# Reading a minibinder's interface with a putative transmembrane protein

The surface this binder covered was mostly helical and rich in phenylalanine, leucine and alanine, with some charged side chains among them. It belonged to a putative transmembrane protein from Pseudomonadota. The binder, an 86-residue minibinder, started out meeting it with two helices and the loop between them.

Target sequence: MHTHTFTHPILPERKVRTGFHWSALVFGTLWAFSEGLIAQGGRLAGVDAIAALLVTLDRNATPEVTVAATGLFFVKNVYCGIRASDWLEDALRQAGYRRIP

Starting binder: SREELEEALEEVKVEMADRKATKPRAADVAKAFTSMVKSSSKLSEEGKAFALKTIGGQVTMGAANYNIFMPMFAKRKKELEALLAQ

Folding the sequences together gives this model.
């Protein structure tokens, strides 16, 4: 099964693709907010803010700091791609959807 | 294998729909974050430049991903539809 189907007593049926989400990888935090995943989006934005603050606090423009900030951003986006299906399904469950077996 | 073809077609349809919806919504979110970064009093100019570059890079990579993969999915969809019509 490559797609999970969710039903709601009132709302239209929803489908969530399982596995890695390329949209979440490339868009990262932008993707999370675009999907209405506010809690996850806020945490991801926090990581992005930390990366920008590392660069801000680095008065000497140290290449190692820039590399670390870039690495953090990249790893965060990969994490989004991996976790996206779980987050989407959890959001549907919280909204009252139930998965069809 | 008819069932497998039908499942593959559904997966392609879900993927295409997801990409079509995500691209414009993510662009709108990017505009909001760009404004927030530009108006920040806590980031240095270097920090703002880094944040704007990562926002812009995500939009650019998202557009490139769409332009590369959407035609491939459309072709795959047509192929699957043709096989199911036999």
């Amino acid at each position: 099964m490559h797609t999970h189907t969710f039903t709601h007593p009132i709302l239209p049926e929803r489908k969530v693709r399982t596995g890695f989400h390329w949209s979440a990888l490339v868009f990262g935090t932008l993707w999370a907010f675009s999907e209405g995943l506010i809690a996850q989006g806020g945490r991801l934005a926090g990581v992005d803010a930390i990366a920008a603050l590392l660069v801000t606090l680095d008065r000497n423009a140290t290449p190692e700091v820039t590399v670390a900030a870039t690495g953090l951003f990249f790893v965060k986006n990969v994490y989004c791609g991996i976790r996206a299906s779980d987050w989407l399904e959890d959001a549907l469950r919280q909204a009252g959807y139930r998965r069809i077996p | 294998s008819r069932e497998e073809l039908e499942e593959a077609l559904e997966e392609v349809k879900v993927e295409m729909a997801d990409r079509k919806a995500t691209k414009p919504r993510a662009a709108d979110v990017a505009k909001a974050f760009t404004s927030m970064v530009k108006s920040s009093s806590k980031l240095s100019e270097e920090g703002k430049a880094f944040a704007l570059k990562t926002i812009g890079g995500q939009v650019t990579m998202g557009a490139a991903n769409y332009n590369i993969f959407m035609p491939m999915f459309a072709k795959r969809k047509k192929e699957l539809e043709a096989l199911l019509a036999q």

Every structure and outcome here came from computation, not from measurement in a lab. Each trial made one change to the baseline, the best design up to that point.

## Trial 1: G62A

With G62A, predicted binding deteriorated sharply relative to the baseline. Binder G62, in the second helix, had only grazed target V26 and F27, and the alanine variant could not be placed on the target with confidence. There may have been no room for even a methyl group.

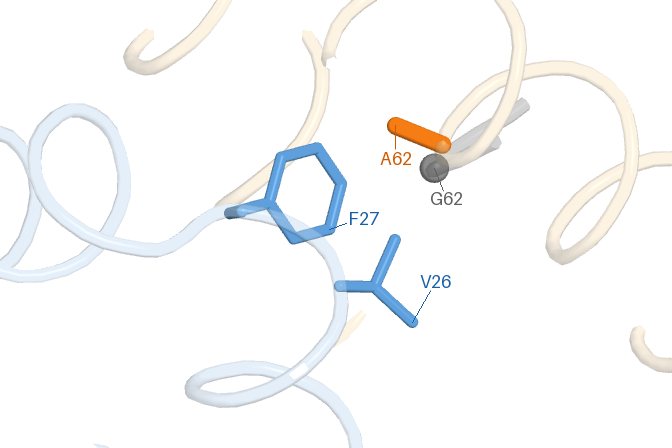
G62A beside target V26 and F27, with the old side chain in gray, the new one in orange and target residues in blue. In every panel, a dashed line is a polar contact in that particular model; only those that persist from model to model count as bonds in the text.

## Trial 2: L43E

L43E probably impaired binding, and by a large computed margin. The binder's loop leucine had rested against target A52 and L53, whereas glutamate only skimmed target A52 and T56. Hydrogen bonds from the binder's S44 backbone to target T56 and from binder Q58 to target N77 also disappeared. A charged group likely made a poor substitute for leucine's fit on this nonpolar patch.

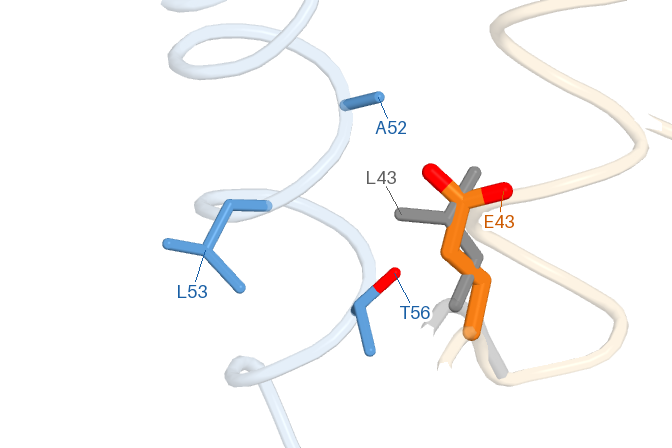
L43E with target A52, L53 and T56.

## Trial 3: G47R

The prediction placed G47R far below the baseline. Binder G47, in the second helix, had lain in light contact with target A52, V55 and T56. With arginine, no reliable complex emerged, perhaps because such a long, charged side chain could not fit where the helices approached each other.

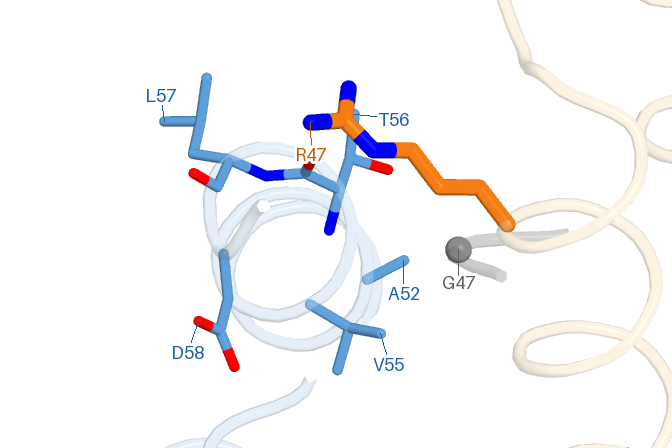
G47R laid onto the earlier design's pose, near target A52, V55 and T56.

## Trial 4: D18G

D18G was classed as strongly affinity-reducing in the prediction. Binder D18, in the first helix, had sat near the similarly charged target E35, yet removing it left no dependable binding arrangement. The contacts did not explain this, though glycine's flexibility may have weakened the helix.

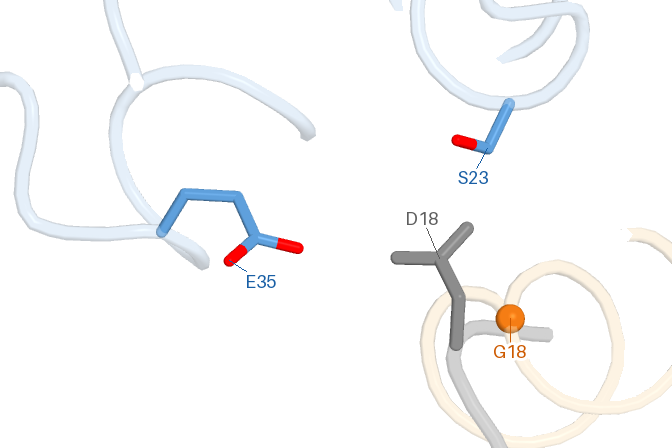
D18G with target S23 and E35.

## Trial 5: Q58I

Relative to the baseline, modelled binding fell steeply with Q58I. Binder Q58, in the second helix, had leaned on target F27 and F73 and hydrogen-bonded to target N77. Isoleucine met target L30 and D48 instead, and the binder shifted, losing its E10 and V14 contacts with target K15. A shorter side chain branched near the backbone may have been a poor shape for this site.

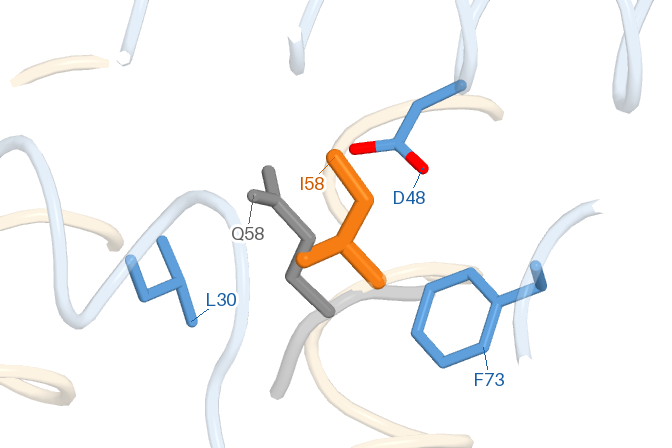
Q58I with target L30, D48 and F73, the old binder laid onto the new pose.

## Trial 6: L43I

L43I was predicted to impair binding severely. Isoleucine gave up the loop leucine's hold on target A52 and L53 and found no lasting partner, while contacts along the binder's first helix rearranged. Since both glutamate and isoleucine fared badly, this position seemed to need leucine's particular shape as well as its nonpolar character.

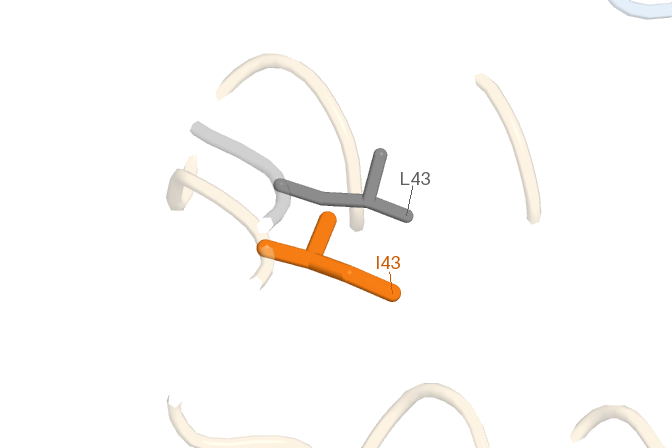
L43I with the old binder laid onto the new pose and no target residue near enough to draw.

## Trial 7: E15Y

Evaluated against the target, E15Y landed far below the baseline. Binder E15, in the first helix, had formed a salt bridge with target R17, and with tyrosine the binder's placement became uncertain. Losing the charge pair was a plausible cause, although the bulky ring could also have contributed.

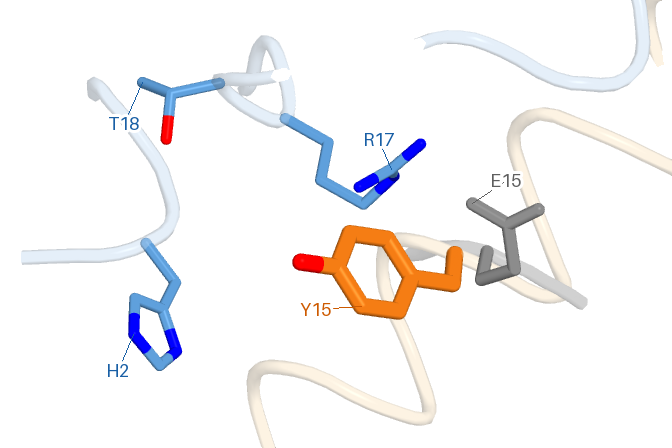
E15Y laid onto the earlier design's pose, near target H2, R17 and T18.

## Trial 8: K42N

The computed verdict on K42N was affinity-neutral. Lysine and asparagine at this binder loop position both merely brushed target L53 and T56, so there was apparently little to gain or lose. The starting design remained the baseline.

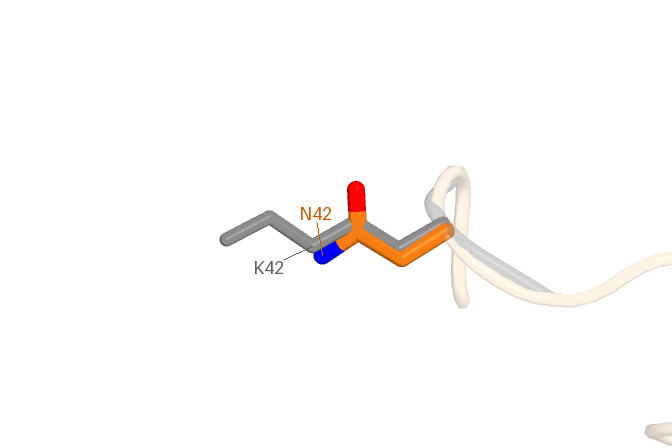
K42N, with no target residue near enough to draw.

## Trial 9: T22S

With T22S, predicted binding deteriorated. Binder T22, in the first helix, had pressed against target F27, while serine made only glancing contact with target S23, F27, W31 and E35. Serine keeps threonine's hydroxyl but lacks its methyl group, which probably supplied the fit against the ring.

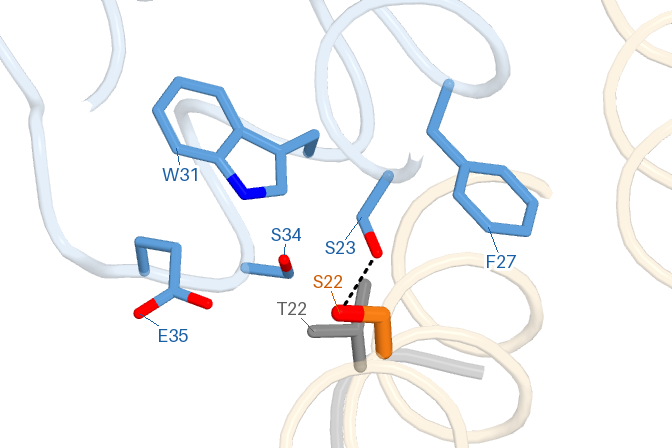
T22S among target S23, F27, W31, S34 and E35.

## Trial 10: Q58M

Q58M probably improved binding, according to the prediction, and it became the new baseline. In place of glutamine's contacts with target F27, F73 and N77, methionine nestled against target T29, L30, A45 and D48. The binder shifted: its E11 gained a hydrogen bond to the backbone of target M1, its E15 and R19 reached target W22, and its E10 and V14 left target K15.

Isoleucine had also been nonpolar and had also moved the binder, so the advantage likely lay in methionine's longer, flexible, unbranched chain.

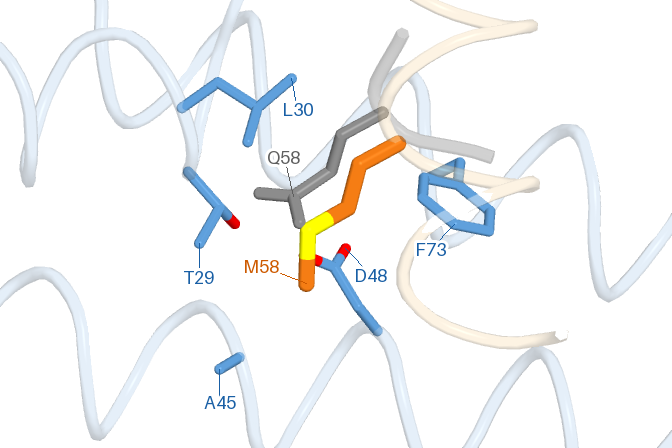
Q58M with target T29, L30, A45, D48 and F73, the old binder laid onto the new pose.

## Trial 11: M61F

The prediction put M61F about level with the baseline, and it was not kept. Binder M61, in the second helix, had touched target F73, and phenylalanine added target T70 and F74. The wider contact brought no clear benefit, suggesting that methionine already covered what mattered.

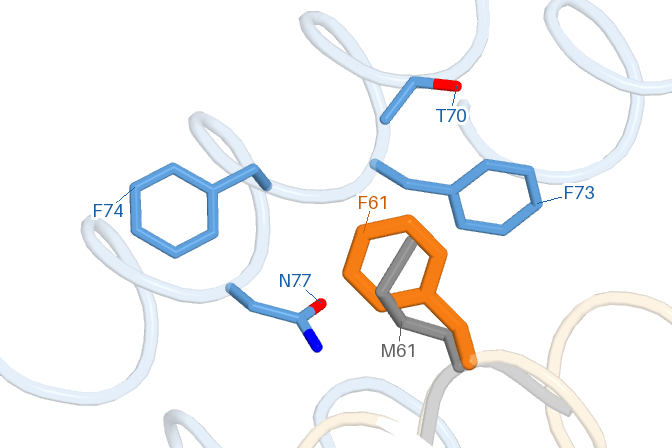
M61F with target T70, F73 and F74.

## Trial 12: A30V

A30V came out as strongly affinity-reducing in the computation. Binder A30, in the first helix, had sat against target L30, and the valine variant yielded no trustworthy complex. The space probably suited a single methyl group, and valine is also less comfortable in helices.

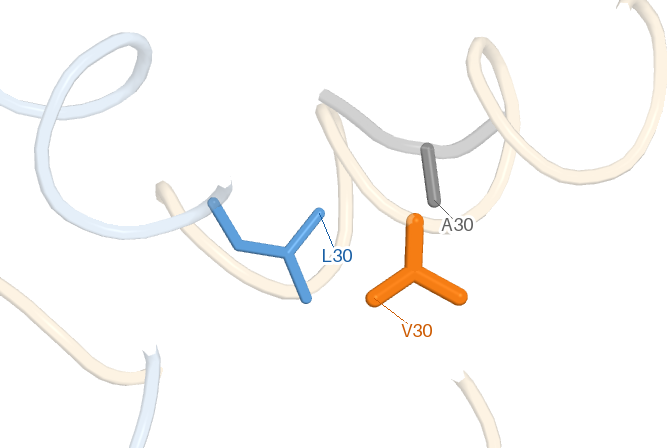
A30V with target L30.

## Trial 13: G57D

Relative to the baseline, predicted binding improved with G57D, which was carried forward alongside Q58M. Binder G57, in the second helix, had hardly reached target F73, but aspartate settled against it. Binder K53 also gained contact with target A52, and binder M58 with target F73, while binder R19 lost target W22. Aspartate formed no salt bridge with the target, so added packing or a steadier helix seemed the likelier explanation.

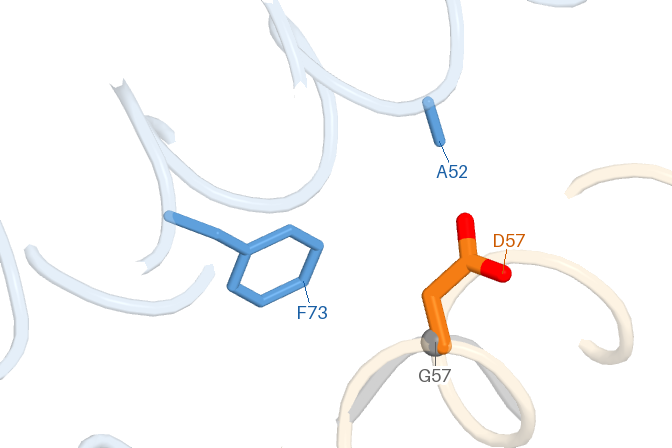
G57D with target A52 and F73.

## Trial 14: F33L

F33L probably made no difference to modelled binding and was not adopted. At binder position 33, in the first helix, both side chains lay against the target's own F33. Binder A26 gained contact with target L30 as binder K53 lost target A52. An aromatic ring appeared unnecessary here.

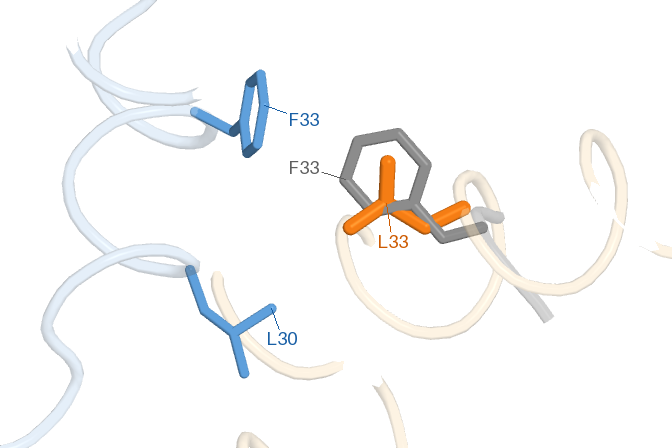
Binder F33L with target L30 and F33.

## Trial 15: K53M

Computation placed K53M far below the baseline. Binder K53, in the second helix, had lain along target A52 and V55, but methionine held no consistent contact. The binder shifted, and its D18, R19 and T22 lost target S23, V26 and W31, respectively. Lysine had made no salt bridge with the target, so the contacts left its advantage unexplained.

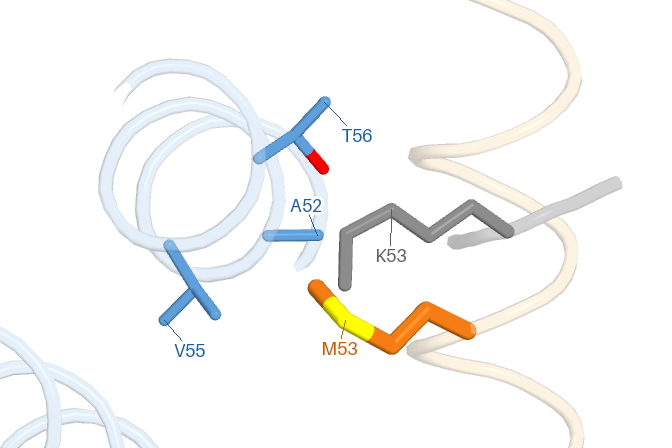
K53M with target A52, V55 and T56.

## Trial 16: R25K

R25K was predicted to be affinity-neutral, leaving the baseline unchanged. In the binder's first helix, lysine preserved arginine's salt bridge to target E35 and added contact with target S34. Either positive side chain apparently served.

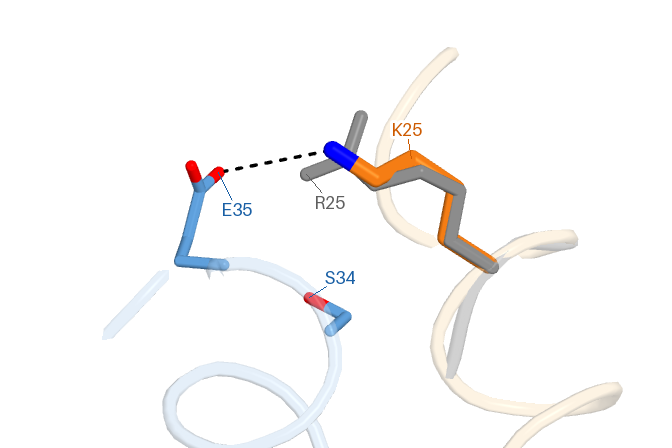
R25K with target S34 and E35.

## What this target wants from a binder

The best design carried G57D/Q58M. It ranked above the start, and its interface was predicted with confidence.

Final binder: SREELEEALEEVKVEMADRKATKPRAADVAKAFTSMVKSSSKLSEEGKAFALKTIGDMVTMGAANYNIFMPMFAKRKKELEALLAQ

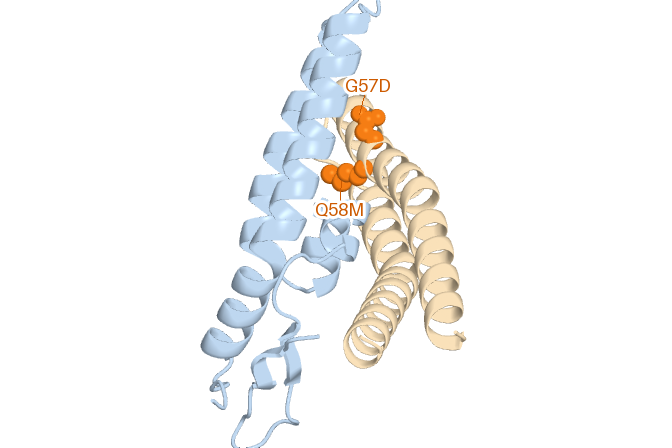
The final complex, with the target in pale blue, the binder in pale orange and the G57D/Q58M side chains as orange spheres.

The predictions favored a long, unbranched, nonpolar side chain at binder position 58, reaching target T29, L30, A45, D48 and F73. Next door, they preferred aspartate to glycine at 57, against target F73. Along the binder's first helix, they favored threonine at 22 against target F27, and acidic residues at 15 and 18, both of which ended up paired with target R17.

Some binder positions were more forgiving: 25 accepted arginine or lysine, 33 phenylalanine or leucine, 42 lysine or asparagine, and 61 methionine or phenylalanine.

The predictions disfavored added bulk at binder A30, G47 and G62, and the replacements tried for L43 and K53, although positions 43, 47 and 62 were tested only before Q58M shifted the binder. Even on this greasy surface, extra hydrophobicity alone was no recipe, and the shape of each side chain appeared to matter as much as its chemistry.